The target was a peptidyl-prolyl cis-trans isomerase from a Planctomycetaceae bacterium.

Target sequence: MDADAPKEFSTTASGLQYRILRKSDQIKPTAAGIVVVHYRGRLSDGTVFVNSYEGGKPQQVALGKTIQGWQEGLQLIGRGGLIDLKIPPELAYGEAGFVDFSIPPNAVLRYRIELIDVR

Starting nanobody, numbered sequentially: QVQLVESGGGLVQAGGSLRLSCAASGNLDDVLAMGWYRQTPGSQRELVATIALSFGFGAGNTNYVDSVKGRFTISGDNAKNTVYLQMSSLKPEDTAVYYCNLVQRVGNGVTLERYWGQGTQVTVSS

Backbone model:
Amino acid sequence: MDADAPKEFSTTASGLQYRILRKSDQIKPTAAGIVVVHYRGRLSDGTVFVNSYEGGKPQQVALGKTIQGWQEGLQLIGRGGLIDLKIPPELAYGEAGFVDFSIPPNAVLRYRIELIDVR
Amino acid sequence: QVQLVESGGGLVQAGGSLRLSCAASGNLDDVLAMGWYRQTPGSQRELVATIALSFGFGAGNTNYVDSVKGRFTISGDNAKNTVYLQMSSLKPEDTAVYYCNLVQRVGNGVTLERYWGQGTQVTVSS
Repeated sequence: MDADAPKEFSTTASGLQYRILRKSDQIKPTAAGIVVVHYRGRLSDGTVFVNSYEGGKPQQVALGKTIQGWQEGLQLIGRGGLIDLKIPPELAYGEAGFVDFSIPPNAVLRYRIELIDVR
Repeated sequence: QVQLVESGGGLVQAGGSLRLSCAASGNLDDVLAMGWYRQTPGSQRELVATIALSFGFGAGNTNYVDSVKGRFTISGDNAKNTVYLQMSSLKPEDTAVYYCNLVQRVGNGVTLERYWGQGTQVTVSS
């Protein structure tokens, strides 16, 4: 995390909230691109529903096959960057939620995502 | 049109094993998860096991109902759009119709659609 990382979230036109914890001038992913990431996801009550660090391996991900909040958010940082996202349900799983993995209806998802590589 | 083809059900003695398979085909685009639900007459379908295929959840992440933990293992083959359920140490309480389930993202990522197989009977005798 950068020493001067913002303490407050910024909001994009879509409603995505973010703060860049570690800047990078390296290549940014495109919407059609593949990224390699580590990440931790939390519900608004603090419950962690996913944490790639526990498995020890970063994951290769086609950005276009992720929720919209990820697609927009990861394009805000370059390779080696770290970003906090606060994703409204409209950019995640909406009114339906995703009960298979305990995501309730209308959930705001909090992610911290480390962009390891851009392929 | 998404189609799910289940196989592997049948009659087995308590303590035995079965392996269920489910192959998905059709208009597959952004498959988030596949899994297995089961149902006995007069009850609602219950989740048995699911595996995340979407990278936003950590592909390979699994979820099981407590009653099958340590006995059942779900695995997937993304290249074949196929999921497997290895069932071991089967109990009469596991007797049910097992349904393959697929969850796919539609629209701009806010709408999920669920697809179901026709079901395969698993009967565990004493």

All structures and binding outcomes here were computed predictions, not laboratory measurements.

## Round 1: position 57

The binder's Phe57, in CDR2, was changed to Leu. Its ring had rested against the target's Phe49, Tyr93, Phe98, Phe101 and Ile103. The variant scored above the starting design and became the reference, the design to beat. Leu57 kept only Tyr93, Phe98 and Phe101, while binder Ala33 gained contact with Phe101. A smaller hydrophobic side chain probably fitted this aromatic cluster more comfortably.

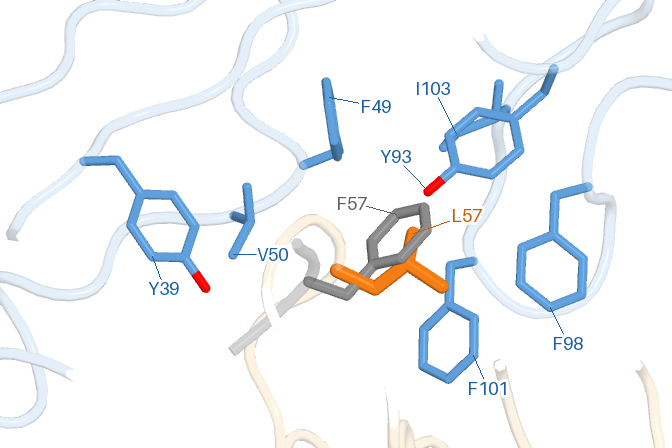
Phe57 (gray) to Leu (orange), with target residues in blue, including Tyr93, Phe98 and Phe101. Each close-up shows one of several predicted models, with close polar atoms joined by dashes; the text counts only contacts that most of the models share.

## Round 2: positions 32 and 57

Leu32 to Met, in CDR1, accompanied Leu57 to Tyr. Both leucines had touched target Tyr93 and Phe98, and Leu57 also Phe101. The pair scored far below the reference, with no reliable placement on the target. Tyrosine may have crowded the cluster, but its effect could not be separated from methionine's.

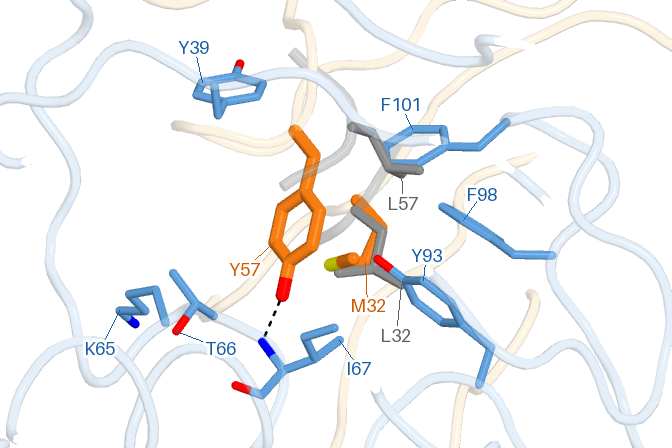
Leu32 to Met and Leu57 to Tyr, with target Tyr93, Phe98 and Phe101.

## Round 3: positions 56 and 58

In CDR2, Gly56 went to Lys and Gly58 to Asp. Their backbones had hydrogen-bonded to target Tyr111 and Tyr39, respectively. This was a far poorer predicted binder, and its position was uncertain. Either new side chain might have lacked room or a partner for its charge.

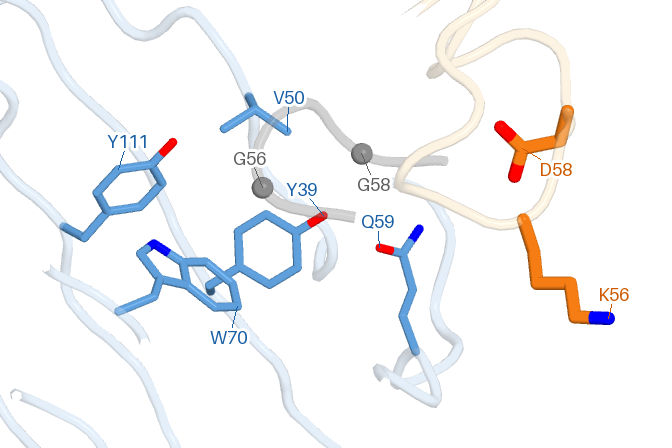
Gly56 to Lys and Gly58 to Asp, overlaid on the earlier pose near target Tyr39 and Tyr111.

## Round 4: position 56

Gly56, with its backbone bond to target Tyr111, was changed to Asp alone. The design scored far above the reference and replaced it.

Asp56 preserved that bond, nestled against target Ile67 and Trp70, and hydrogen-bonded to Tyr93 and the Ile67 backbone. Elsewhere, binder Asn61 bonded to the backbone of target Phe49 and binder Arg105 reached Thr66, while Gly58 lost its bond to Tyr39. The short carboxylate probably satisfied hydrogen-bond donors that glycine could not reach.

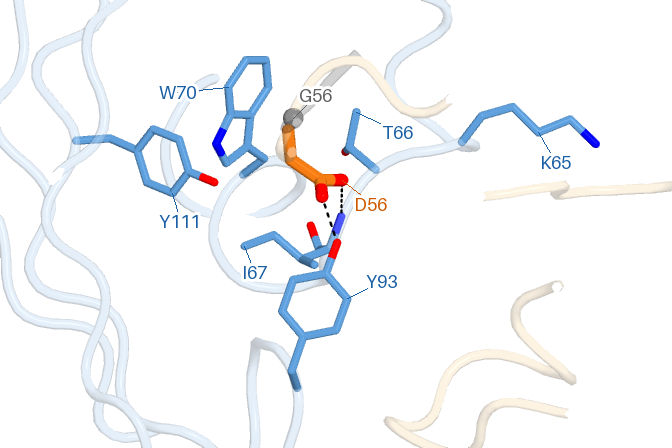
Gly56 to Asp, with target Ile67, Trp70, Tyr93 and Tyr111.

## Round 5: position 55

Phe55 to Pro altered a CDR2 residue that lay against target Gln59 and Val61 and bonded through its backbone to Tyr39. The variant scored level with the reference and was not kept. Proline retained the bond and Val61, exchanging Gln59 for Thr66, which suggested that the aromatic ring was dispensable.

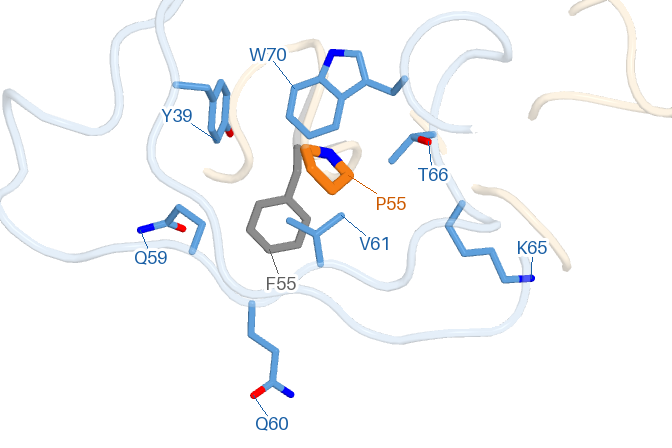
Phe55 to Pro, with target Tyr39, Gln59, Val61 and Thr66.

## Round 6: position 111

The binder's Thr111, a CDR3 residue without lasting target contact, became Ser. Predicted binding was essentially unchanged, and threonine stayed. Serine also made no steady contact, so the missing methyl group probably mattered little.

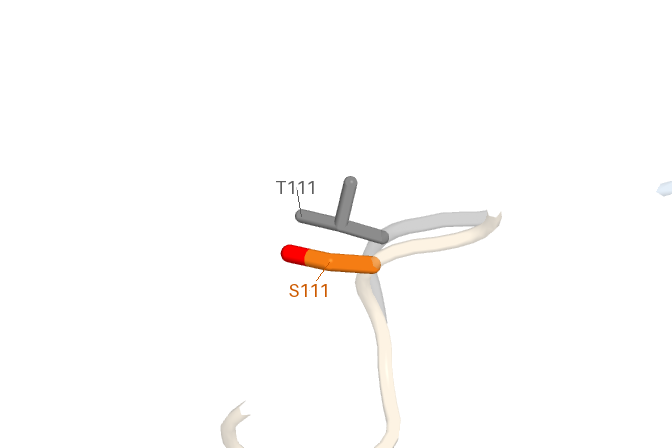
Binder Thr111 to Ser, with no target residue close enough to draw.

## Round 7: position 30

Asp30, which leaned on target Lys65 from CDR1, was replaced by Ser. The result was a comparable predicted binder, and the reference stood. Ser30 only grazed Gly64 and Lys65, so neither the acid nor its closer contact seemed essential.

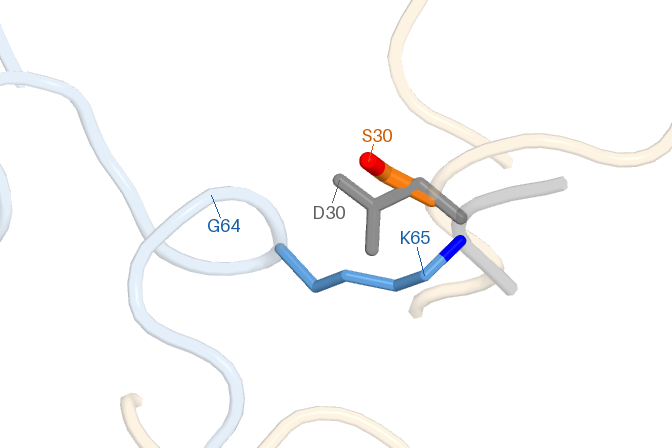
Asp30 to Ser, with target Gly64 and Lys65.

## Round 8: positions 108 and 110

Asn108 to Lys and Val110 to Pro were made together in CDR3. The asparagine's backbone had bonded to target Gln68, and the valine had touched Glu90. This better predicted binder became the reference.

Lys108 rested against Gln68 without the bond, while Pro110 spread across Glu90, Tyr93 and Gly94. Binder Leu112 gained contact with Tyr93, although Leu32 lost Tyr93 and Ala33 lost Phe98. Proline may have stiffened CDR3 against the target loop, but this round could not divide the credit.

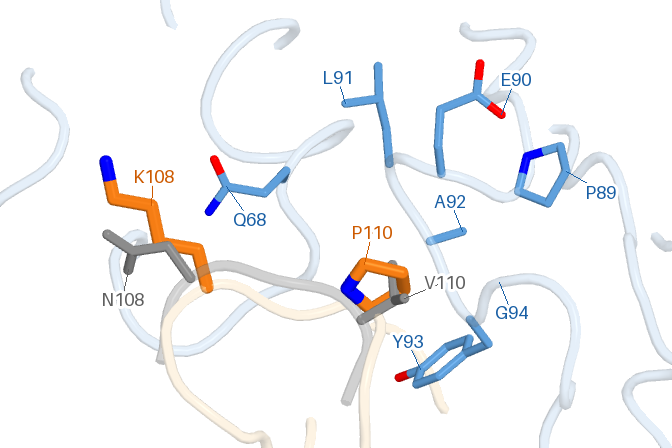
Asn108 to Lys and Val110 to Pro, with target Gln68, Glu90, Tyr93 and Gly94.

## Round 9: positions 55 and 56

Phe55, beside target Gln59 and Val61, became Lys, and Asp56, bonded to Tyr93 and the Ile67 backbone, became Leu. Together they scored far below the reference.

Lys55 kept Val61 and the backbone bond to Tyr39, adding a bond to the Gln60 backbone. Leu56 fitted against Thr66, Ile67 and Trp70 and still bonded to Tyr111, but had no side-chain oxygens to accept aspartate's hydrogen bonds. Since position 55 had tolerated proline, that loss was the likelier cause, though unproven.

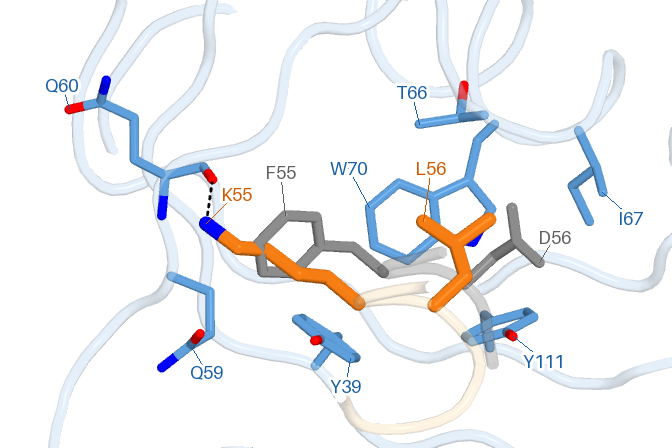
Phe55 to Lys and Asp56 to Leu, with target Tyr39, Gln60, Ile67 and Trp70.

## Round 10: position 104

Gln104 in CDR3, which had no stable target partner, was changed to Lys. The variant scored about the same as the reference and was set aside. Lysine found no partner either. Binder Leu47 gained contact with target Asp100, while Asp29 and Asp30 let go of Lys65, with little apparent net effect.

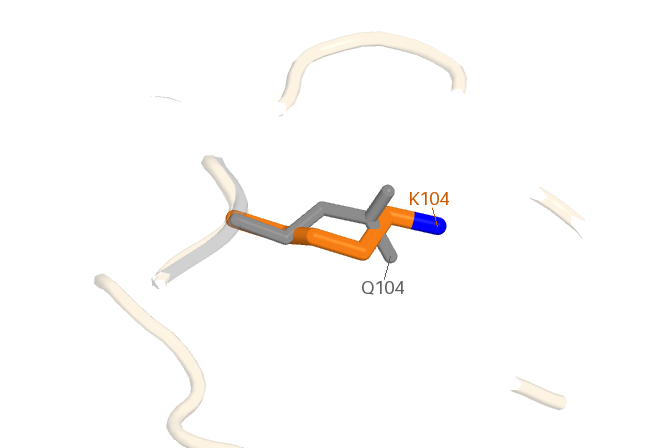
Gln104 to Lys, with no target residue within drawing range.

## Round 11: position 112

Leu112 to Met changed a CDR3 side chain lying against target Tyr93 and Phe98. Predicted binding held steady, and leucine was retained. Methionine touched the same rings, so either hydrophobic residue apparently served.

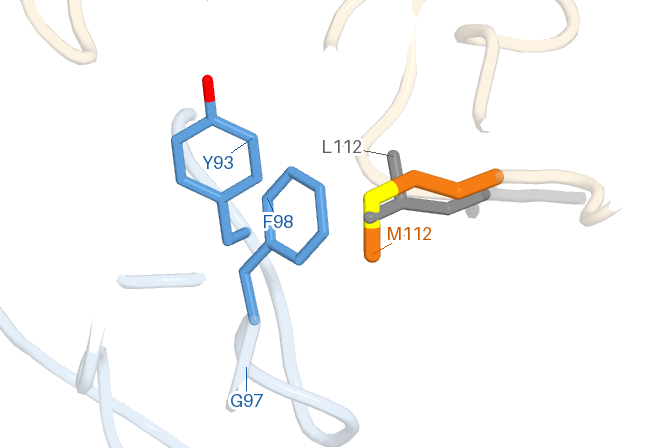
Leu112 to Met, with target Tyr93, Gly97 and Phe98.

## Round 12: position 29

Asp29 in CDR1, which held target Lys65 through a salt bridge and a backbone hydrogen bond, became Met. The substitution gave a poorer predicted binder. Met29 merely brushed Lys65, and binder Lys108 left Gln68. Losing the charge pair was a plausible cause, although round 10 had shed it without evident cost.

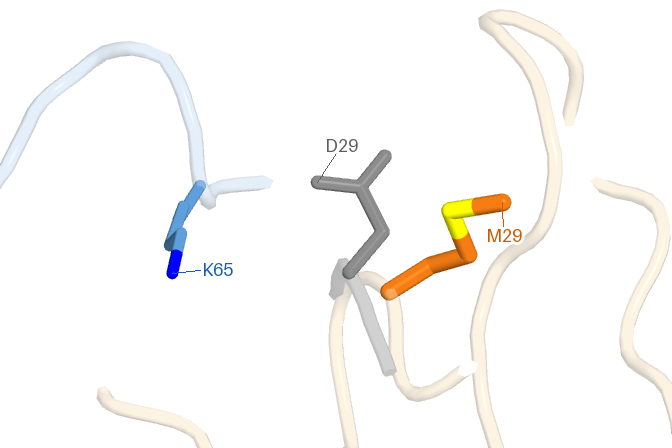
Asp29 to Met, with target Lys65.

## Round 13: position 111

Binder Thr111, still without a steady target contact, was changed to Ser on the current reference. Again the two scored alike, and threonine remained. Serine did not engage the target, consistent with a position outside the interface.

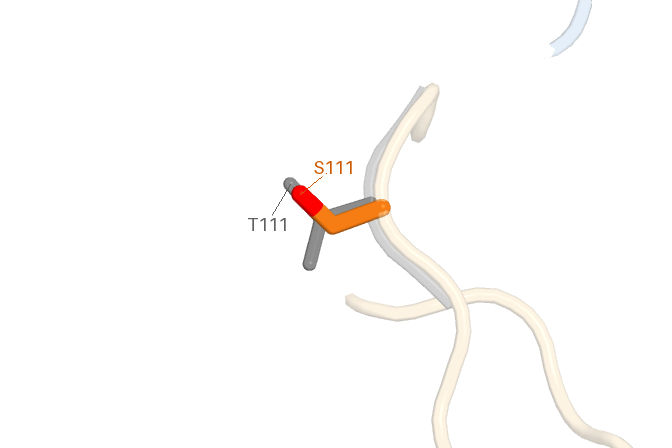
Binder Thr111 to Ser, with no target residue near enough to show.

## Round 14: positions 56 and 58

Asp56 to Gln was paired with Gly58 to Lys. The aspartate had hydrogen-bonded to target Ile67, Tyr93 and Tyr111, while the glycine lightly touched Tyr39 and Val50. The variant scored far below the reference and had no dependable binding arrangement. Longer, neutral glutamine may have mimicked aspartate poorly, or lysine may have crowded position 58, as aspartate might have in round 3.

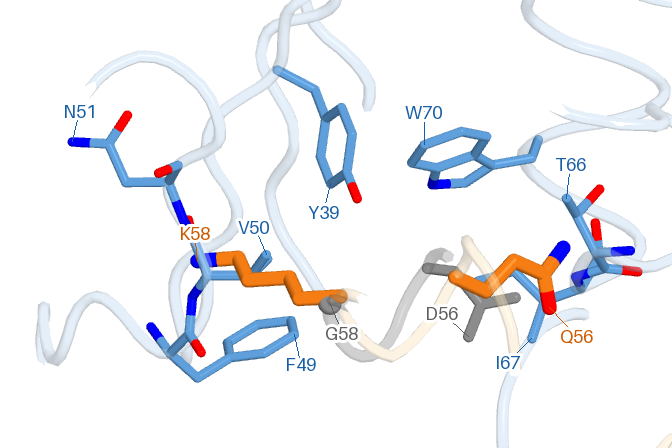
Asp56 to Gln and Gly58 to Lys, overlaid on the earlier pose near target Tyr39, Val50, Ile67 and Trp70.

## Round 15: position 33

Ala33, a CDR1 residue touching target Phe101, was enlarged to Phe. A far poorer predicted binder resulted. The ring reached Phe98, Asp100 and Phe101, but binder Thr50 lost Asp100 and Phe101, and Asp56 lost its bond to the Ile67 backbone. The added bulk probably pushed CDR2 out of place.

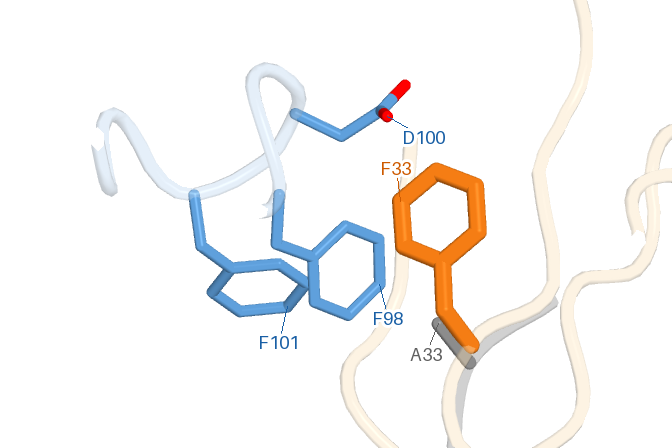
Ala33 to Phe, with target Phe98, Asp100 and Phe101.

## Round 16: position 110

Pro110, seated against target Glu90, Tyr93 and Gly94, was changed to Lys. It scored below the reference. Despite the nearby glutamate, lysine made no lasting contact, and binder Arg105 and Leu112 lost Ile67 and Tyr93, respectively. A compact nonpolar residue seemed to suit this surface better than a flexible charged one.

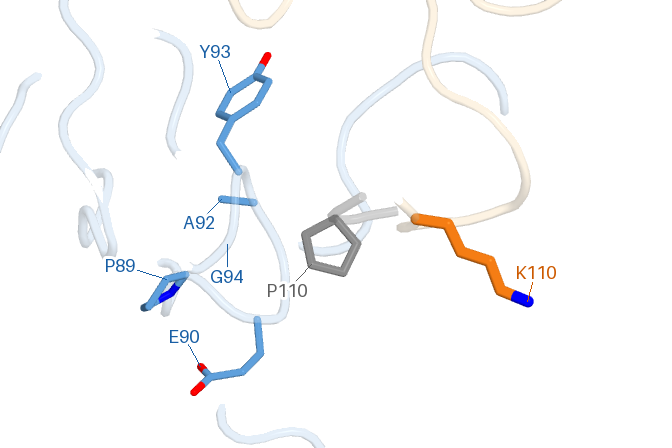
Pro110 to Lys, with target Glu90, Tyr93 and Gly94.

## The final design

The round 8 design was the best overall, a far better predicted binder than the start, with a confidently modelled interface. It carried Gly56 to Asp, Phe57 to Leu, Asn108 to Lys and Val110 to Pro.

Final sequence: QVQLVESGGGLVQAGGSLRLSCAASGNLDDVLAMGWYRQTPGSQRELVATIALSFDLGAGNTNYVDSVKGRFTISGDNAKNTVYLQMSSLKPEDTAVYYCNLVQRVGKGPTLERYWGQGTQVTVSS

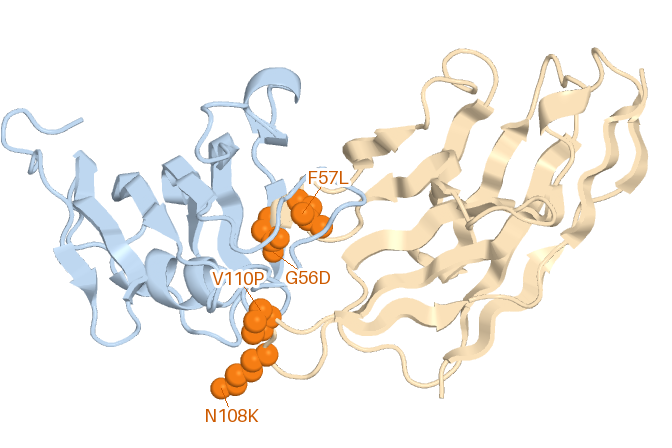
The final complex, with the target pale blue, the binder pale orange and substituted side chains as orange spheres.

## What the target wanted

Above all, the predictions favored aspartate at binder position 56, hydrogen-bonded to target Tyr93 and the Ile67 backbone. Against the target's aromatic Tyr93, Phe98 and Phe101, they favored modest nonpolar side chains: Leu57, a small Ala33, and Leu or Met at 112. Pro110 was preferred beside target Glu90 and Gly94, with Lys108 as a companion never tested alone, and Asp29 was preferred to methionine opposite Lys65. Binder Tyr37, Asn63 and Arg114 held target Asp100 through polar contacts but were never varied.

Binder positions 30, 55, 104 and 111 tolerated the single substitutions tried. The predictions argued against bulk at 33, lysine at 110 and, on the evidence of paired substitutions only, replacing Asp56, putting a charged residue at 58, or combining Tyr57 with Met32.